The target is the thiamine-binding protein domain-containing protein from Spizellomycetales.

Target sequence: MKVVADFCLIPLGVGTSLTKYVAIVQQTLQASPHIKYLMHSCGTNIEGEWDHVMEAIKSCHTSLHTRHAVPRIHTTVRIGTRIDKDSSIQEKIDRVKSELESSSSSS

Starting nanobody, numbered sequentially rather than by an antibody scheme: QVQLVESGGGLVQAGDSLRLSCAASGRTFNLIDMGWFRQAPGKERERVASIVLGIGITDYADSVKGRFTISRDNAKRTLYLQMNTLKPEDTAVYYCAALSASARDYWGQGTQVTVSS

In silico complex, binder last:
């Protein structure tokens, strides 16, 4: 089952800066072979098969806990699935851009 | 799969230096982290140092900061641990570990480091 999701991973007990941990999350997703992702200002869009998406999020937790001394993590996940057609992060973005461009005289 | 082989352990005196190596082979392209762990007799295994592959962010246990340096040669697929100013408390079996993007842990068989006073 294909998932298009968004998640926000918040490390707790790690001091004043989160940028290091955000970078580790992004590198983990970059290395994940069966998902696509897009960072945004409030979290990360992720797409792939259900099990691969959940495994990628788990890998972020595992890395931070076991390799980077993060004692506690809270992650919020918003999950979308549909069976009537294919969906992707880029396809959703492209459809909105196409609508915006078709109502513009710049073409 | 991933295979990890440690080398460079041995018997040294307090104040000496050692460099451990970990050769990684197999399907290493989806690895996200590598690190060194150690286990002394009767103690739990503890993280010594870690490095995020690609971006090179490192973390160290407080007990080794300033004395140990983790590094990786990506071309050789080799992880290093430079251990300076060794203390008897550093005596342990040292394990190389790797974490895949699928949350799979891989471990080497370990190399003994013994630091005499």
């Amino acid at each position: 089952m294909k998932v298009v999701a968004d998640f926000c991973l918040i490390p707790l007990g790690v001091g004043t800066s989160l940028t290091k941990y955000v970078a580790i999350v992004q590198q983990t997703l970059q290395a994940s072979p069966h998902i696509k992702y897009l960072m945004h200002s409030c979290g990360t869009n992720i797409e792939g098969e259900w099990d691969h998406v959940m495994e990628a999020i788990k890998s972020c937790h595992t890395s931070l806990h076991t390799r980077h001394a993060v004692p506690r993590i809270h992650t919020t996940v918003r999950i979308g699935t549909r069976i009537d057609k294919d969906s992707s992060i880029q396809e959703k973005i492209d459809r909105v851009k196409s609508e915006l461009e078709s109502s513009s005289s710049s073409s | 799969q991933v295979q990890l082989v440690e080398s460079g352990g041995g018997l040294v005196q307090a104040g000496d230096s050692l460099r451990l190596s970990c050769a990684a082979s197999g399907r290493t392209f989806n690895l996200i982290d590598m690190g060194w762990f150690r286990q002394a007799p009767g103690k739990e295994r503890e993280r010594v140092a870690s490095i995020v592959l690609g971006i090179g962010i490192t973390d160290y246990a407080d007990s080794v900061k300033g004395r140990f340096t983790i590094s990786r040669d990506n071309a050789k697929r080799t992880l290093y641990l430079q251990m300076n100013t060794l203390k008897p408390e550093d005596t342990a079996v040292y394990y190389c570990a790797a974490l895949s993007a699928s949350a799979r842990d891989y471990w080497g068989q370990g190399t003994q480091v013994t630091v005499s006073s």

All structures and effects here are computed rather than measured, with each outcome drawn from a comparison of predicted interfaces.

## Variant 1: positions 32 and 54

The nanobody changes are isoleucine 32 to methionine in CDR1 and glycine 54 to histidine in CDR2. In the starting design, our first parent, Ile32 rests against target Thr28 and Gly54 grazes target Gln27. The variant is predicted to bind far worse. It has no reliable placement on the target, so there are no new contacts to tell the two changes apart.

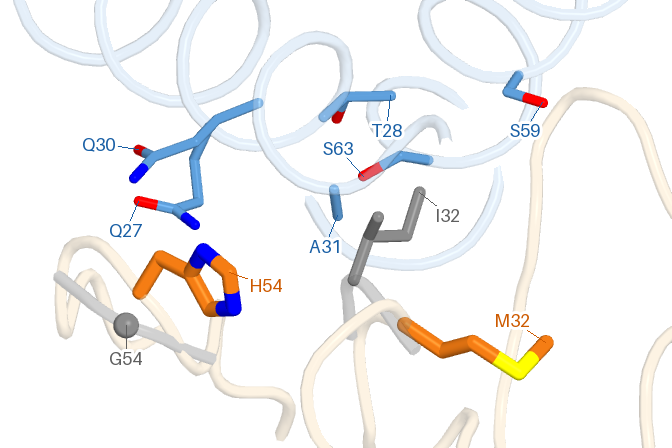
Isoleucine 32 to methionine and glycine 54 to histidine on the parent's pose, with old side chains gray, new ones orange and target residues, including Gln27 and Thr28, blue. Throughout, dashed lines are the polar contacts of just the one model drawn; the discussion ignores those that don't recur across predictions.

## Variant 2: positions 59 and 99

This variant takes aspartate 59 to serine in CDR2 and leucine 99 to isoleucine in CDR3. Asp59 forms a salt bridge with target Lys20 and a hydrogen bond with target His68, while Leu99 lies against target Thr62 and Ser63. Predicted binding is much weaker, and the docking becomes uncertain. Serine may be too short to reach His68, or the branching of isoleucine may fit the helix poorly.

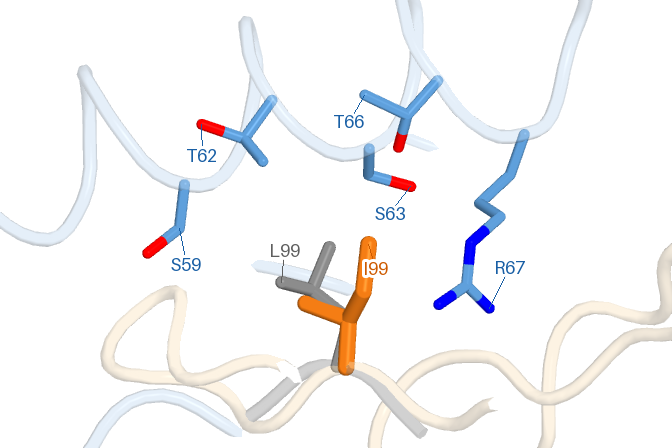
Leucine 99 to isoleucine, beside target Thr62, Ser63 and Arg67.

## Variant 3: positions 32 and 53

Two side chains shrink, isoleucine 32 to alanine and, in CDR2, leucine 53 to valine. The first sits on target Thr28, and the second only brushes target Gln27. The pair is predicted to be strongly deleterious, leaving no well-defined complex. Lost packing against Thr28 is a plausible cause, though valine may contribute.

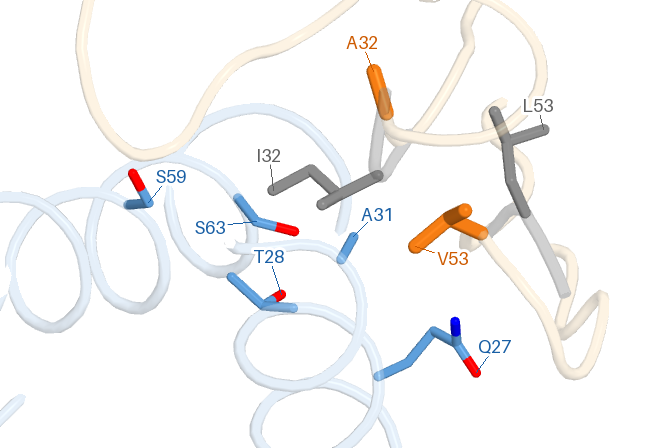
Isoleucine 32 to alanine and leucine 53 to valine, overlaid on the parent's pose near target Gln27 and Thr28.

## Variant 4: positions 102 and 103

In CDR3, the changes are serine 102 to proline and alanine 103 to proline. Ser102 touches target Glu55, while Ala103 meets target Lys58 and Ser59 and makes a backbone hydrogen bond to the latter. This variant is predicted to bind better and becomes the parent.

Pro102 keeps Glu55 and adds target Pro33, Pro103 extends its packing to target Thr62, and binder Leu99 now reaches target Arg67. The backbone hydrogen bonds from binder positions 101 and 103 to Ser59 both disappear. Broader packing and a stiffer loop probably outweigh that loss, although neither proline is tested alone.

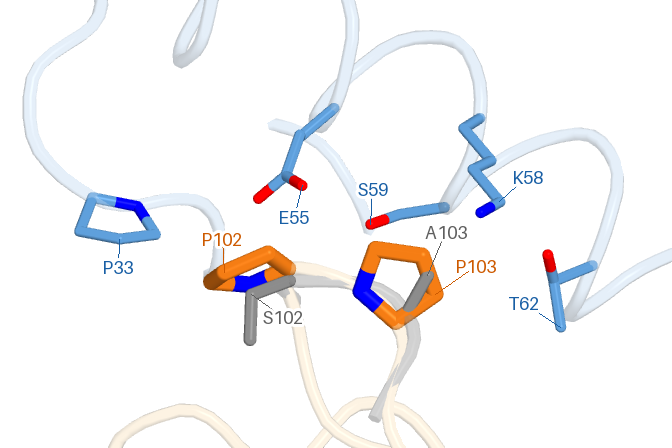
Serine 102 to proline and alanine 103 to proline, with target Pro33, Glu55, Lys58, Ser59 and Thr62.

## Variant 5: positions 102 and 103

Next come proline 102 to arginine and proline 103 to alanine. The first ring touches target Pro33 and Glu55, the second target Lys58, Ser59 and Thr62. The variant is predicted to bind worse, so the prolines stay.

Arg102 forms a salt bridge with Glu55 and a hydrogen bond with target His52, and both backbone bonds to Ser59 return. However, the two positions give up Pro33 and Thr62, and binder Leu99 loses target Arg67. This loop seems to gain more from shape and rigidity than from extra polar bonds, which must compete with water.

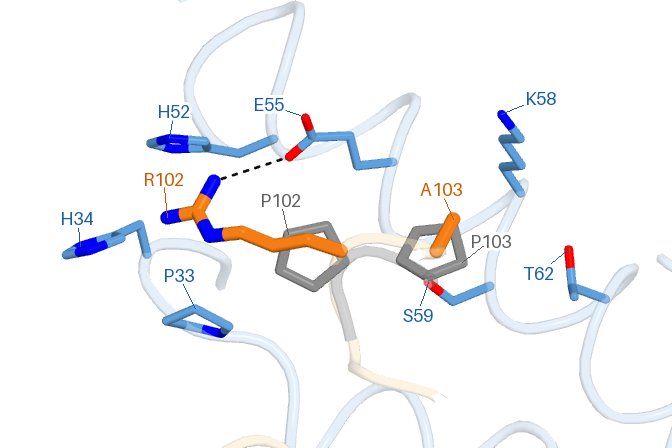
Proline 102 to arginine and proline 103 to alanine, near target Pro33, His52, Glu55 and Ser59.

## Variant 6: positions 58 and 99

Threonine 58 to arginine, in CDR2, is paired with leucine 99 to phenylalanine. Thr58 just reaches target Lys20, whereas Leu99 nestles among target Thr62, Ser63 and Arg67. The result is predicted to bind much more weakly.

Arg58 still only grazes Lys20, and Phe99 retains Arg67 alone. Binder Asp33 gains a salt bridge to that arginine, but binder Phe37 loses touch with it, and the CDR3 prolines lose target Glu55 and Lys58. Such scattered losses suggest that the aromatic ring unseats the nanobody, though a positive charge near Lys20 could also hurt.

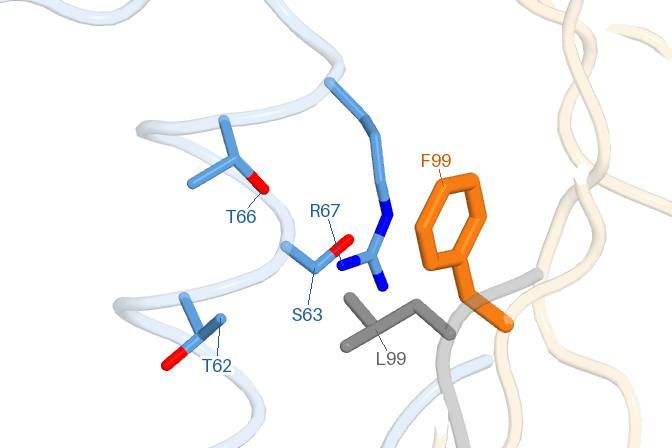
Leucine 99 to phenylalanine, with target Thr62, Ser63, Thr66 and Arg67.

## Variant 7: positions 103 and 105

Both changes lie in CDR3: proline 103 to alanine and aspartate 105 to leucine. Pro103 covers target Lys58, Ser59 and Thr62, and Asp105 forms a salt bridge with target Arg67. Binding is predicted to be far worse, with no dependable pose. Since Ala103 docks in other designs, suspicion falls mainly on replacing an acid near Arg67 with a hydrophobic group.

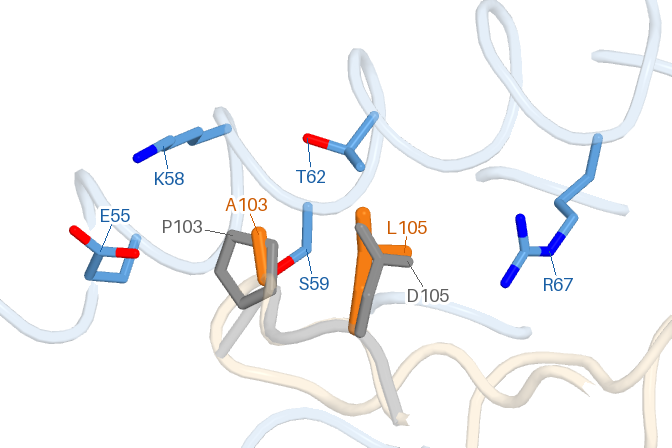
Proline 103 to alanine and aspartate 105 to leucine, near target Lys58, Ser59, Thr62 and Arg67.

## Variant 8: positions 101 and 102

Here CDR3 takes alanine 101 to proline and proline 102 to aspartate. Ala101 contacts target Ser32, and Pro102 contacts target Pro33 and Glu55. The combination is predicted to be highly deleterious, and the nanobody cannot be placed with confidence. Aspartate may be repelled by Glu55, and a proline at 101 may bend the loop unfavorably.

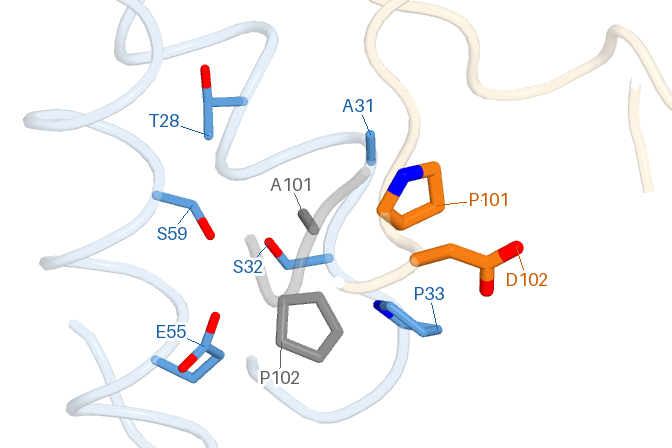
Alanine 101 to proline and proline 102 to aspartate, beside target Ser32, Pro33 and Glu55.

## Variant 9: positions 32 and 102

Isoleucine 32 to leucine alters the contact with target Thr28, and proline 102 to arginine alters those with target Pro33 and Glu55. The variant is predicted to bind far more weakly and finds no convincing orientation. Arg102 accompanies a milder loss in variant 5, hinting that position 32 is sensitive even to an isomer, although the arginine has a different neighbor there.

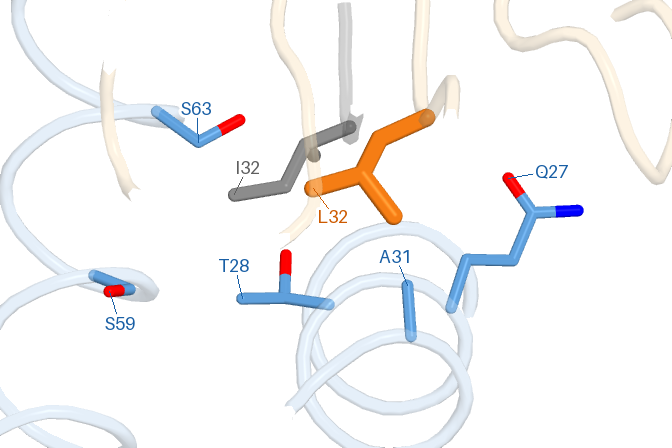
Isoleucine 32 to leucine, near target Gln27, Thr28 and Ala31.

## Variant 10: positions 31 and 33

Within CDR1, leucine 31 to isoleucine accompanies aspartate 33 to tyrosine. Leu31 skims target Ala31, while Asp33 hydrogen bonds to target Ser63 and His68 and lies against target Arg67. Much worse binding is predicted, without a trustworthy pose. Tyrosine is the likelier cause, since a large neutral ring could hardly reproduce the small acid's polar network.

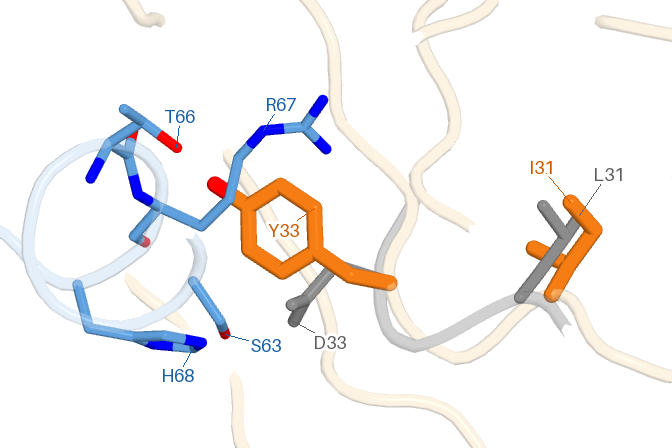
Aspartate 33 to tyrosine and leucine 31 to isoleucine, laid on the parent's pose with target Ser63, Arg67 and His68.

## Variant 11: positions 31 and 32

The changes are leucine 31 to phenylalanine, at the faint contact with target Ala31, and isoleucine 32 to proline, at the contact with target Thr28. Together they are predicted to be strongly deleterious. Phe31 makes no lasting contact, and Pro32 meets Ala31 instead of Thr28. Losing Thr28 may account for this, as may proline's constraint on the CDR1 backbone.

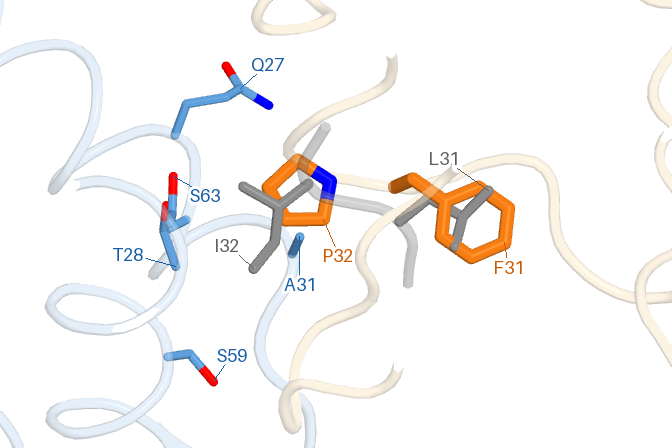
Leucine 31 to phenylalanine and isoleucine 32 to proline, with target Thr28 and Ala31.

## Variant 12: positions 32 and 101

This variant combines isoleucine 32 to valine with alanine 101 to methionine. The old residues touch target Thr28 and Ser32, respectively. It is predicted to bind far worse, and its placement is unresolved. Valine keeps the branching of isoleucine but may lack the reach, while methionine may crowd a spot that suits alanine.

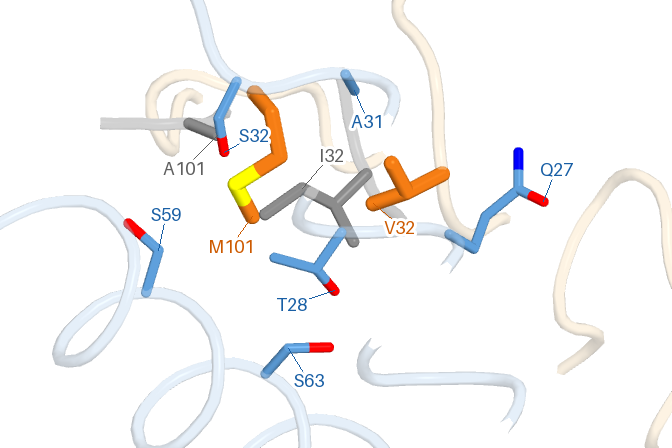
Isoleucine 32 to valine and alanine 101 to methionine, near target Thr28, Ala31 and Ser32.

## Variant 13: positions 59 and 105

Two acids change, aspartate 59 to phenylalanine and aspartate 105 to glutamate. Asp59 pairs with target Lys20 and hydrogen bonds to target His68, and Asp105 pairs with target Arg67. The effect is predicted to be about neutral, and the parent is kept.

Both salt bridges go. Phe59 lies against target His68 and Ala69, and Glu105 only brushes target Thr66 and Arg67. Meanwhile, binder Asp33 trades its hydrogen bond to target Ser63 for a salt bridge with Arg67, and binder Arg47 packs against Thr66 and hydrogen bonds to its backbone. These new contacts appear to compensate, so neither original bridge looks indispensable.

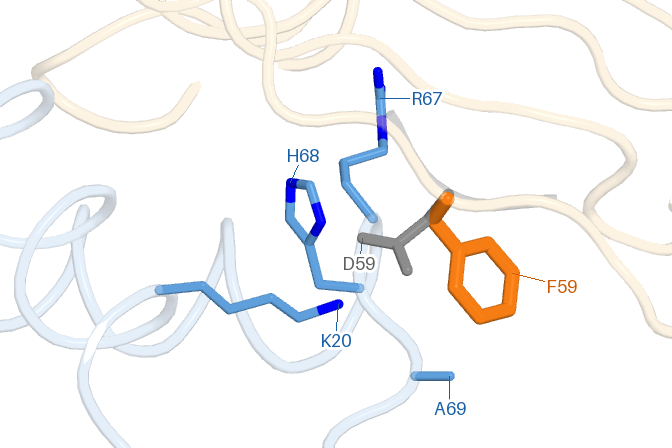
Aspartate 59 to phenylalanine, with target Lys20, Arg67, His68 and Ala69.

## Variant 14: positions 32 and 58

Isoleucine 32 to phenylalanine comes with threonine 58 to aspartate. Ile32 leans on target Thr28, and Thr58 has a glancing contact with target Lys20. The variant is predicted to bind much more weakly, with no credible docked arrangement. An acid near Lys20 seems chemically reasonable, so the bulky ring is the more natural suspect, though the changes are not separated.

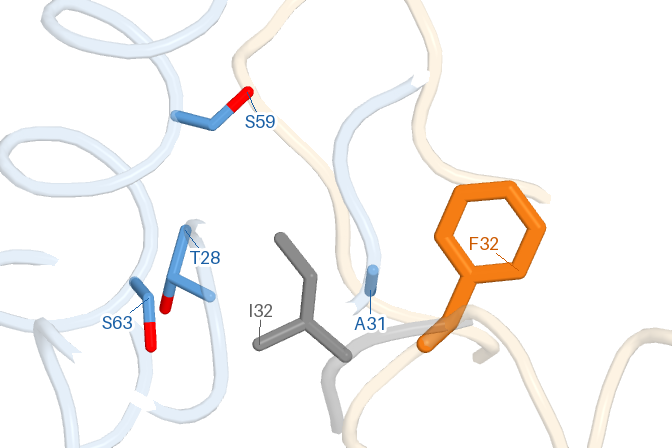
Isoleucine 32 to phenylalanine, superimposed on the parent's pose near target Thr28, Ala31, Ser59 and Ser63.

## Variant 15: positions 55 and 100

The changes are isoleucine 55 to asparagine in CDR2 and serine 100 to threonine in CDR3. Ile55 lies on target Ala23 and Gln27, and Ser100 grazes target Ser59. This variant is predicted to bind more tightly, and both changes pass into the parent.

Asn55 keeps only Gln27, and Thr100 still just skims Ser59, so the contacts do not explain the gain. An amide may suit the polar surroundings of Gln27, or threonine may steady CDR3.

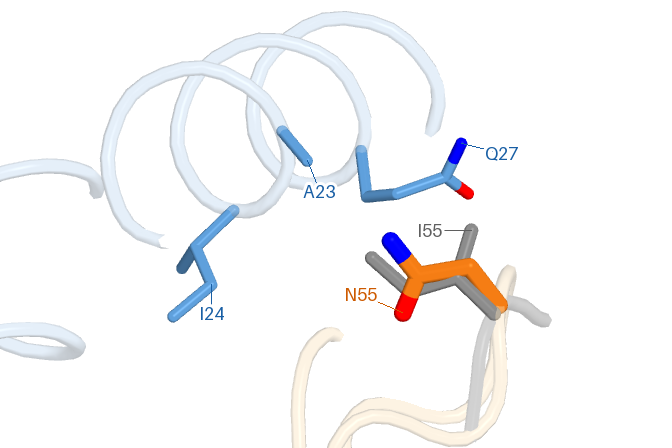
Isoleucine 55 to asparagine, beside target Ala23, Ile24 and Gln27.

## Variant 16: positions 29 and 53

Phenylalanine 29 to serine in CDR1 is joined by leucine 53 to isoleucine in CDR2. Neither residue consistently touches the target in this parent. The pair is predicted to be beneficial and is carried forward. The new residues make no stable contact either, so any effect is presumably indirect, perhaps through loop conformation.

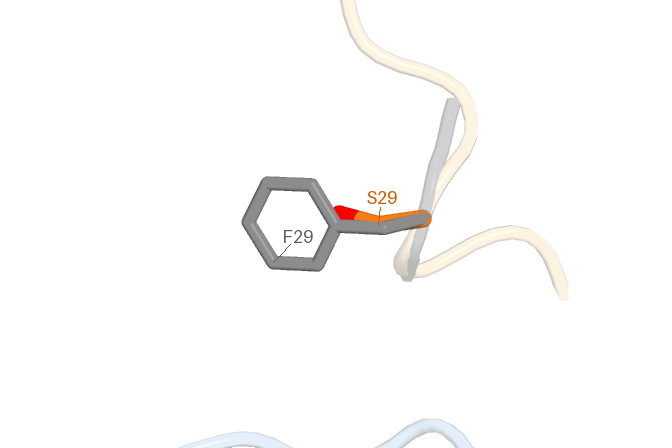
Phenylalanine 29 to serine, with no target residue near enough to draw.

## Variant 17: positions 34 and 101

Here the changes are methionine 34 to glutamine in CDR1 and alanine 101 to glutamine in CDR3. Met34 scarcely reaches target Arg67, and Ala101 sits against target Ser32. The variant is predicted to bind far worse.

Gln34 has no persistent target contact. Gln101 keeps Ser32 and hydrogen bonds to target Ser59, but binder Pro102 and Pro103 lose target Pro33 and Thr62, respectively. The longer side chain may displace the loop, and a polar residue at 34, which usually points inward, may disturb the nanobody's core.

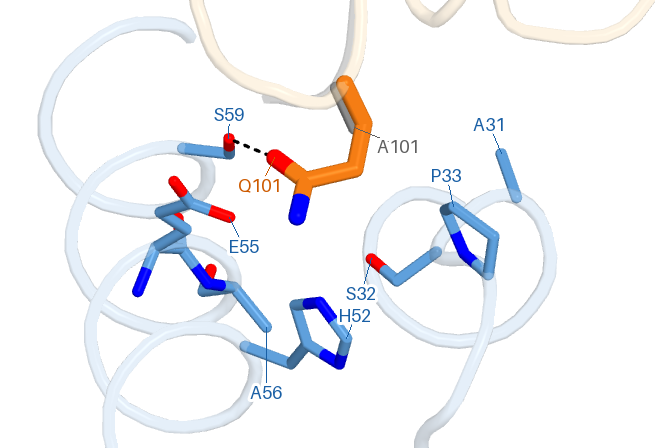
Alanine 101 to glutamine, near target Ser32, Pro33, Glu55 and Ser59.

## The resulting design

The best design is variant 16, which is predicted to bind far better than the start, with a confidently modelled interface. It carries Pro102 and Pro103, Asn55 and Thr100, and Ser29 and Ile53, each acquired as a pair.

Final sequence: QVQLVESGGGLVQAGDSLRLSCAASGRTSNLIDMGWFRQAPGKERERVASIVIGNGITDYADSVKGRFTISRDNAKRTLYLQMNTLKPEDTAVYYCAALTAPPRDYWGQGTQVTVSS

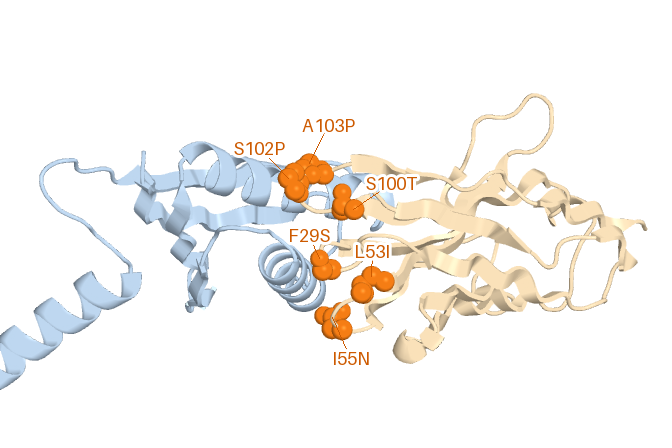
The whole final complex, with the target pale blue, the binder pale orange and side chains that differ from the start as orange spheres.

## What this target wants

The predictions favor a binder that surrounds target Arg67 and His68. Binder Asp33, Phe37, Arg47, Ser50 and Asp105 all meet the arginine, while Asp33 and Asp59 hydrogen bond to the histidine. A small acid at 33 and an acid at 105 look preferable. Position 59 seems to need a side chain that reaches His68, with phenylalanine tolerated alongside Glu105.

Along the helices, the predictions favor aliphatic packing: binder Ile32 on target Thr28, Val52 and Ile57 around target Ile24, and Leu99 on target Thr62 and Ser63. Every variant replacing Ile32 or Leu99 is predicted to bind far worse, though each carries a second change. In CDR3, the favored arrangement is a small Ala101 followed by two prolines that cover target Pro33 and the helix from Glu55 to Thr62. Asn55 with Thr100, and Ser29 with Ile53, are favored for reasons the contacts leave open.

The predictions argue against added bulk at binder positions 33, 99 and 101, a hydrophobic residue at 105, and trading the proline packing for extra hydrogen bonds or charges.